The target is small ribosomal subunit protein uS7.

Target sequence: MTRKGDYEKRKPVEPDSKFKSTQVQRFINRVMRNGKKSTAQRIVYSSFDLVKEKTKQEPIEIFKKAIRNVTPLVKVKARRIGGSTYQVPIEVGQFEGESLGSRWLINAAKSRSGKSFSEKLASELSDAFNGQGTAVKKKEDTHKMAEANKAFAHYRY

Starting minibinder sequence: SEYEKLSPREKRMYRRSVRALRAARRGSPAGERELPELLEEYVSNFTLEETKKIAAAIIEEMQ

All structures and binding changes described here are computational predictions rather than experimental observations.

The first mutant of the binder is L21E/R25W/L39I/T51V. On helix 1, L21 lies against target F152 and Y155, and R25 grazes Y155. L39 on helix 2 covers target M145, A148, N149 and F152, while T51 on helix 3 meets E147 and A148. Predicted binding is greatly reduced, and the binder cannot be placed reliably, so the starting design remains the parent. A charge against the aromatic rings may be costly, but the four changes cannot be separated.

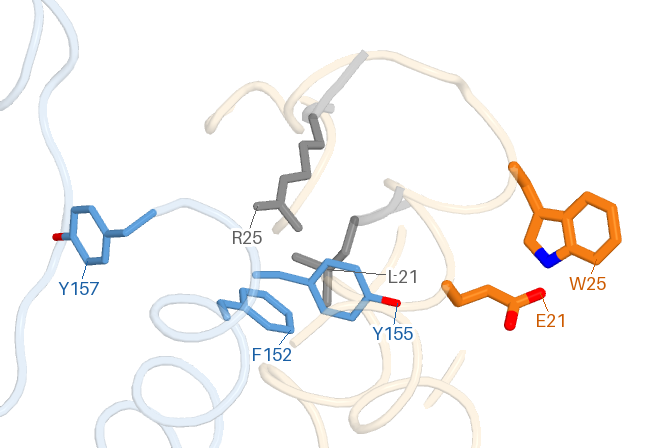
R25W and L21E overlaid on the parent's pose near target F152, Y155 and Y157, with old side chains gray, new ones orange and target residues blue. Here and below, any dashes link polar atoms that lie close in one sampled model; the text counts only contacts that most of the models share.

L21F/L48D alters the same helix 1 leucine along with L48, which rests on target H143, K144 and E147 from helix 3. The modelled interaction gets much weaker, with no dependable pose. Aspartate would remove nonpolar surface and bring a like charge near target E147, though the bulkier ring at 21 could also contribute.

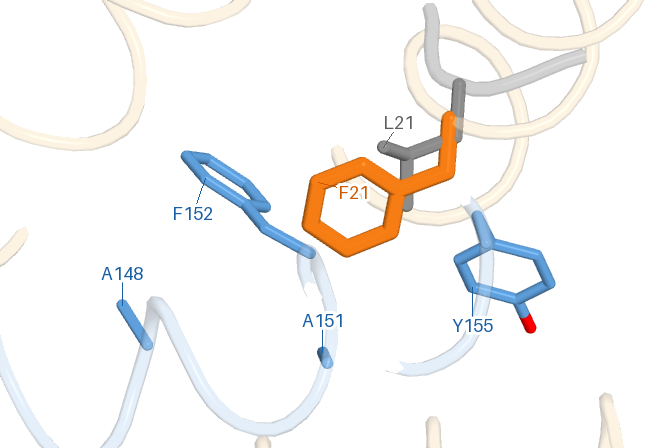
L21F beside target A148, A151, F152 and Y155.

In L39V/E61A, the leucine spanning target M145, A148, N149 and F152 is shortened, as is a helix 3 glutamate with no lasting target contact. Predicted binding is improved, and this becomes the parent. V39 keeps target M145 and F152, while binder S17 now reaches F152 and binder V43 settles against K144. The smaller side chain may let the helices seat differently, although an indirect effect of E61A is also possible.

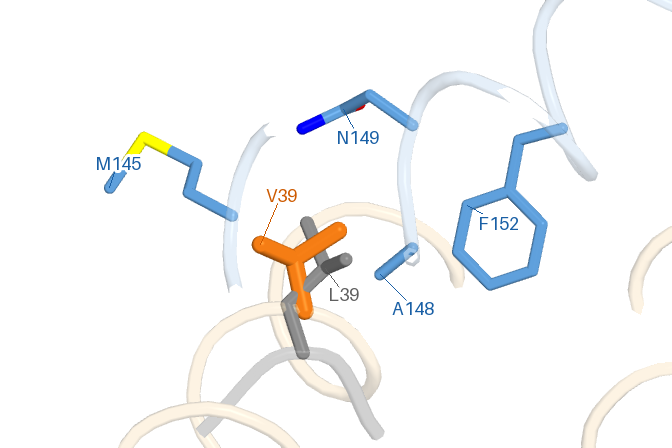
L39V with target M145, A148, N149 and F152.

Y42F removes the hydroxyl from a helix 2 ring that, in this parent, leans on target A148. The change is computed to be favorable and is carried forward. F42 touches both A148 and F152 of the target, though binder V43 gives up its packing against K144. A purely hydrocarbon ring probably suits this nonpolar patch because there is no hydroxyl to strip of water.

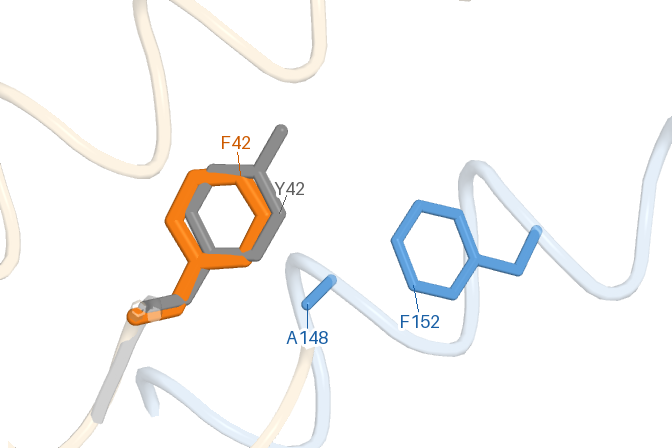
Y42F next to target A148 and F152.

S17W/L21Y/L48Y/T51Q enlarges four side chains. Binder S17 and L21 both contact target F152, L48 lies on H143 and K144, and T51 brushes K144, E147 and A148. Predicted binding is sharply reduced. No trustworthy complex emerges, so crowding from the added bulk is only a guess.

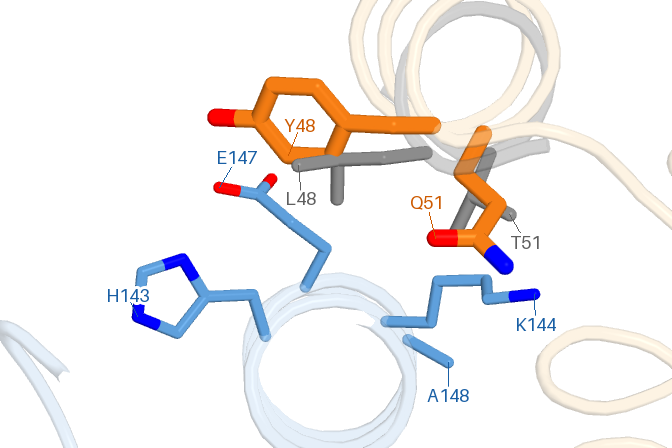
L48Y and T51Q overlaid on the parent's pose, with target H143, K144, E147 and A148.

E32P/L35I/V39L/F42Y runs along helix 2, where E32 hydrogen-bonds to target Y86 and the other three residues gather around target F152, with V39 also on M145 and F42 on A148. The combination is computed to be highly unfavorable and leaves the binding mode undefined. It reverses two changes from improved mutants, and proline cannot supply the glutamate's hydrogen bond; either could matter.

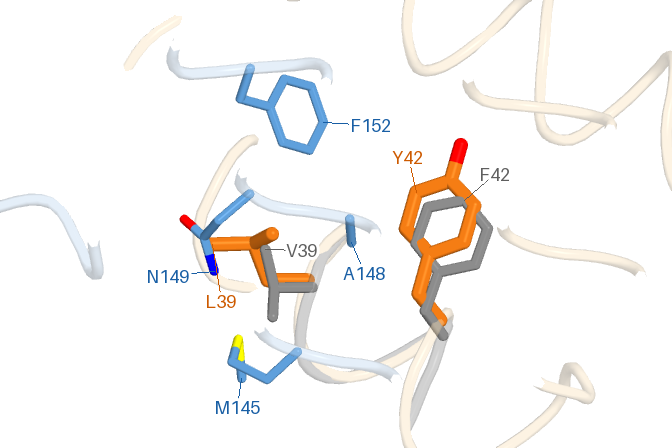
V39L and F42Y near target M145, A148, N149 and F152.

T51I, by itself, replaces the threonine that lightly touches target K144, E147 and A148. The modelled interaction becomes far weaker, with no reliable placement of the binder. In this parent the larger, nonpolar side chain is apparently not accommodated, and the contacts do not say why.

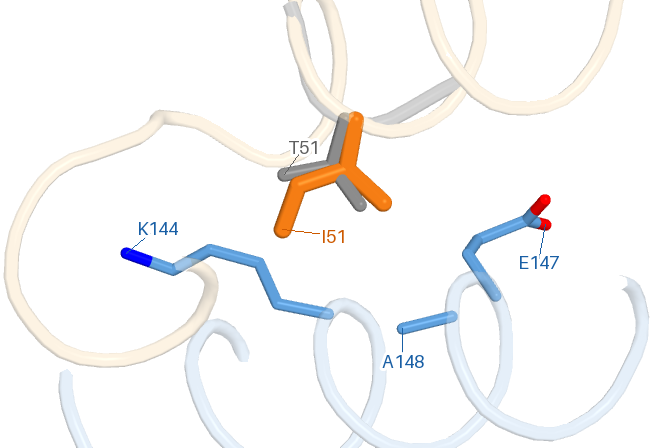
T51I superimposed on the parent's pose beside target K144, E147 and A148.

P29R/T51I pairs that change with the replacement of a helix 2 proline that has no persistent contact with the target. Predicted binding is again greatly reduced, and the pose is uncertain. T51I alone could account for this, and the arginine offers no rescue.

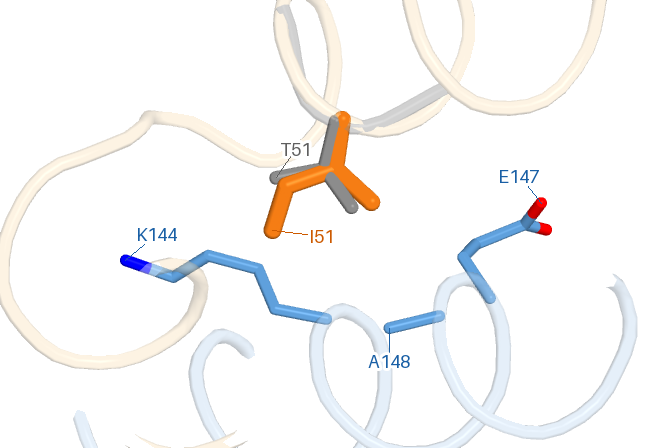
T51I from P29R/T51I, overlaid on the parent's pose with target K144, E147 and A148.

L21K/F42Y/F46H/A55V changes two of the residues on target F152, together with loop residue F46, whose backbone hydrogen-bonds to target K144, and helix 3 residue A55, which skims E147 and A151. The mutant is computed to be strongly unfavorable, without a credible docked arrangement. Added polarity at 21, 42 and 46 may disturb the interface or the binder's own packing, but no single change can be blamed.

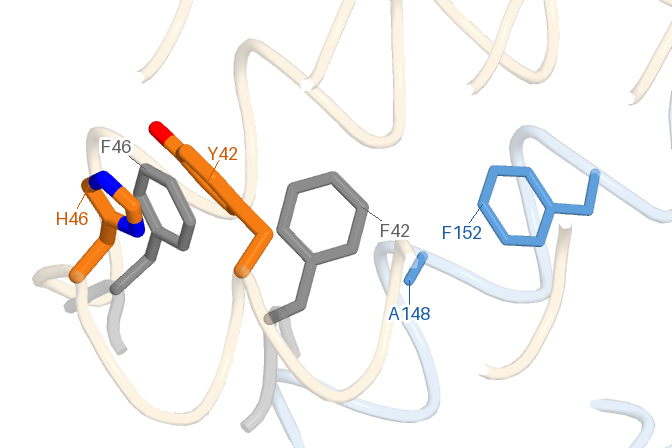
F42Y and F46H laid onto the parent's pose, with target A148 and F152.

In S17H/S44R, the first serine sits against target F152, while the second, on helix 2, makes no regular contact. The modelled interaction gets much weaker. Neither new side chain engages the target steadily, and binder L38 also loses F152. Binder P36 gains target Y86, and V39 gains A148 and N149, without compensating. Histidine may be too large for the serine's place, shifting the binder around F152.

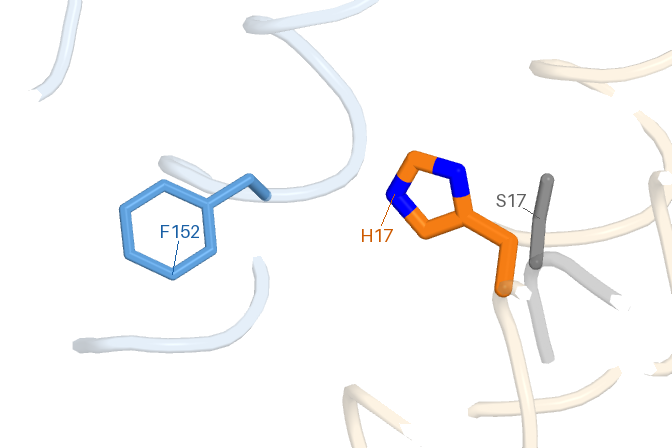
S17H and target F152.

L21H/E32Q/V39I/A55L involves L21 on target F152, E32 bonded to Y86, V39 on M145 and F152, and A55 at the edge of E147 and A151. Predicted binding is reduced by a wide margin. H21 adds target Y155, I39 adds A148, and L55 lies against E147, A148 and A151. However, Q32 loses the hydrogen bond and only grazes target Y157, while binder F42 leaves A148 and I59 leaves A151. The new contacts seem to come at the expense of more useful ones.

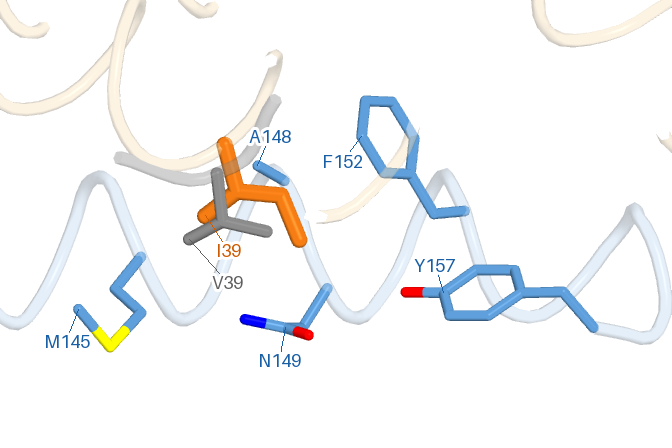
V39I with target M145, A148, N149, F152 and Y157.

E40K/A55I reverses a helix 2 charge that has no steady partner on the target and enlarges the alanine bordering target E147 and A151. The pair is computed to be very unfavorable, and no convincing pose results. Isoleucine may fit poorly among this parent's side chains, or the charge reversal may be responsible.

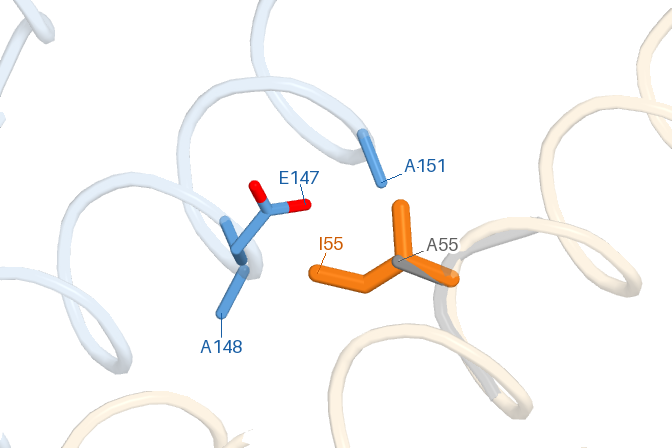
A55I overlaid on the parent's pose near target E147, A148 and A151.

E32Q/L35E/A55Y/Q63E affects E32 at target Y86, L35 on F152, A55 beside E147 and A151, and the terminal Q63, which just reaches Y155. The modelled interaction weakens greatly, and the binder has no well-defined position. A carboxylate facing target F152 and a bulky ring at binder position 55 are both plausible liabilities.

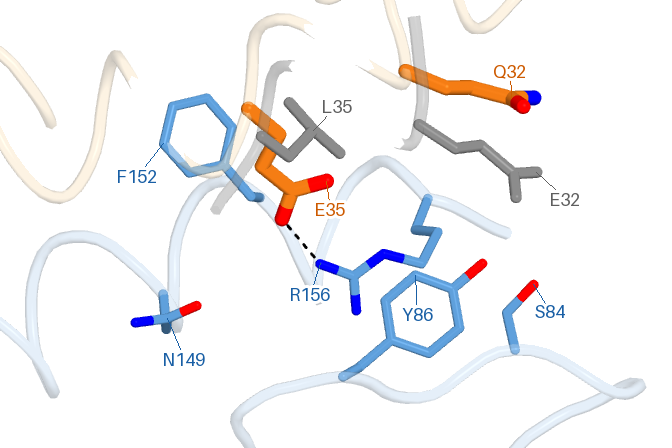
L35E and E32Q with target S84, Y86, N149, F152 and R156.

S44R/T51I/A55I/A61E combines changes at two positions without steady target contact, 44 and 61, with two a helical turn apart: T51, brushing target K144, E147 and A148, and A55, brushing E147 and A151. Predicted binding is improved, and all four changes pass into the new parent. I51 now packs against target K144, E147 and A148, and I55 against A148 and A151. Binder V39 gains A148, V43 regains K144 and L48 regains E147, while R44 and E61 stay clear of the interface.

T51I was strongly unfavorable alone, as was A55I alongside E40K. Together the isoleucines may form a continuous nonpolar ridge that seats against the target helix where a single bump cannot. This remains an inference, since R44 and the restored E61 could help indirectly.

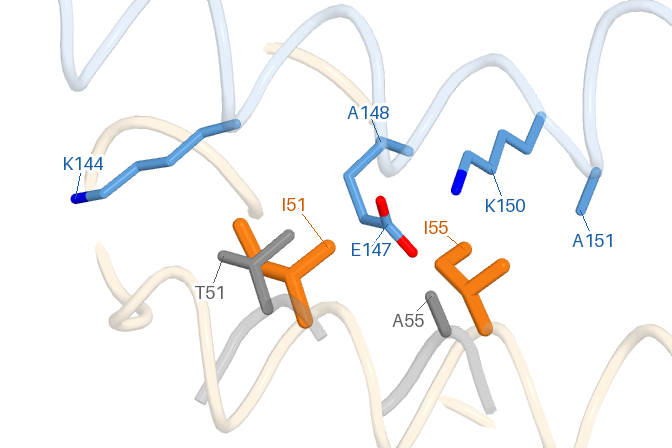
T51I and A55I along target K144, E147, A148, K150 and A151.

L38F/L48F puts rings in place of the helix 2 leucine on target F152 and the helix 3 leucine on H143, K144 and E147. Predicted binding is reduced, so the parent is kept. Both phenylalanines touch the same residues as the leucines did, leaving the loss unexplained by contacts, though flat rings may fit these sites less well.

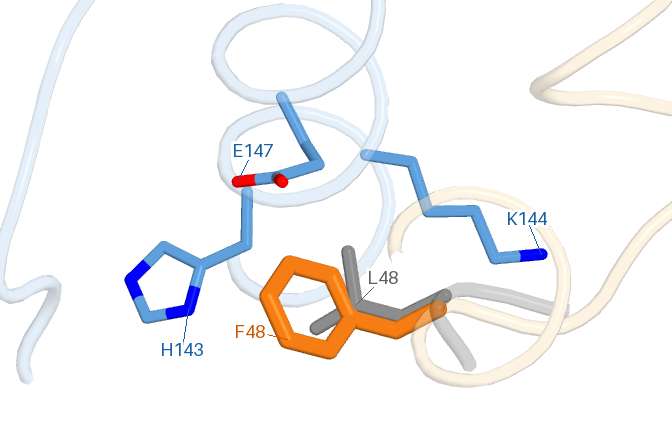
L48F beside target H143, K144 and E147.

Q63E places a charge on the terminal side chain, which in this parent rests on target Y155. Predicted binding is essentially unchanged, and the change is not carried forward. E63 keeps the packing and adds a hydrogen bond to Y155, which may be worth little at a chain end where water competes for both partners.

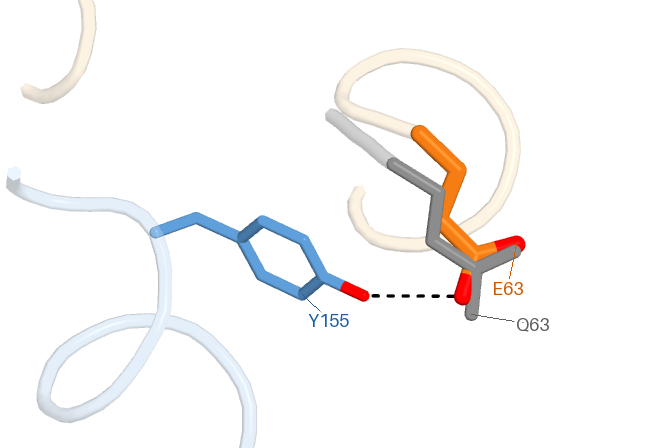
Q63E next to target Y155.

The best design overall is the starting binder with L39V/Y42F/S44R/T51I/A55I, position 61 having returned to glutamate. Its predicted binding is greatly improved over the start, and its interface is modelled with confidence.

Final sequence: SEYEKLSPREKRMYRRSVRALRAARRGSPAGERELPELVEEFVRNFTLEEIKKIIAAIIEEMQ

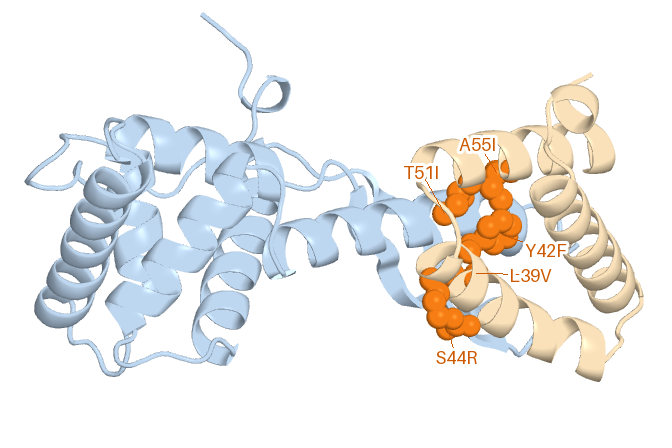
The whole final complex, with the target pale blue, the binder pale orange and the side chains that differ from the start as orange spheres.

The predictions favor a closely fitted nonpolar surface around target F152 and the neighboring alanines A148 and A151. Binder S17, L21, L35, L38, V39 and F42 surround F152, with the best results coming from a small residue at 17, leucines at 21, 35 and 38, valine at 39 and phenylalanine rather than tyrosine at 42. On helix 3, they favor leucine at 48 and isoleucines introduced together at 51 and 55, with I58 continuing onto target A151, and I59 and M62 onto Y155. Polar contacts frame this patch: the backbones of binder V43 and F46 hydrogen-bond to target K144, binder R25 bonds to the backbone of Y155, and binder E32 bonds to Y86 and forms a salt bridge with R156.

The predictions disfavor mutants that put charges or large rings into the nonpolar patch, replace E32, or enlarge only one of positions 51 and 55. Most of that evidence comes from combined changes, so it supports a general preference more than a rule for each residue: compact hydrophobic side chains, sized to suit their neighbors, with the polar rim preserved.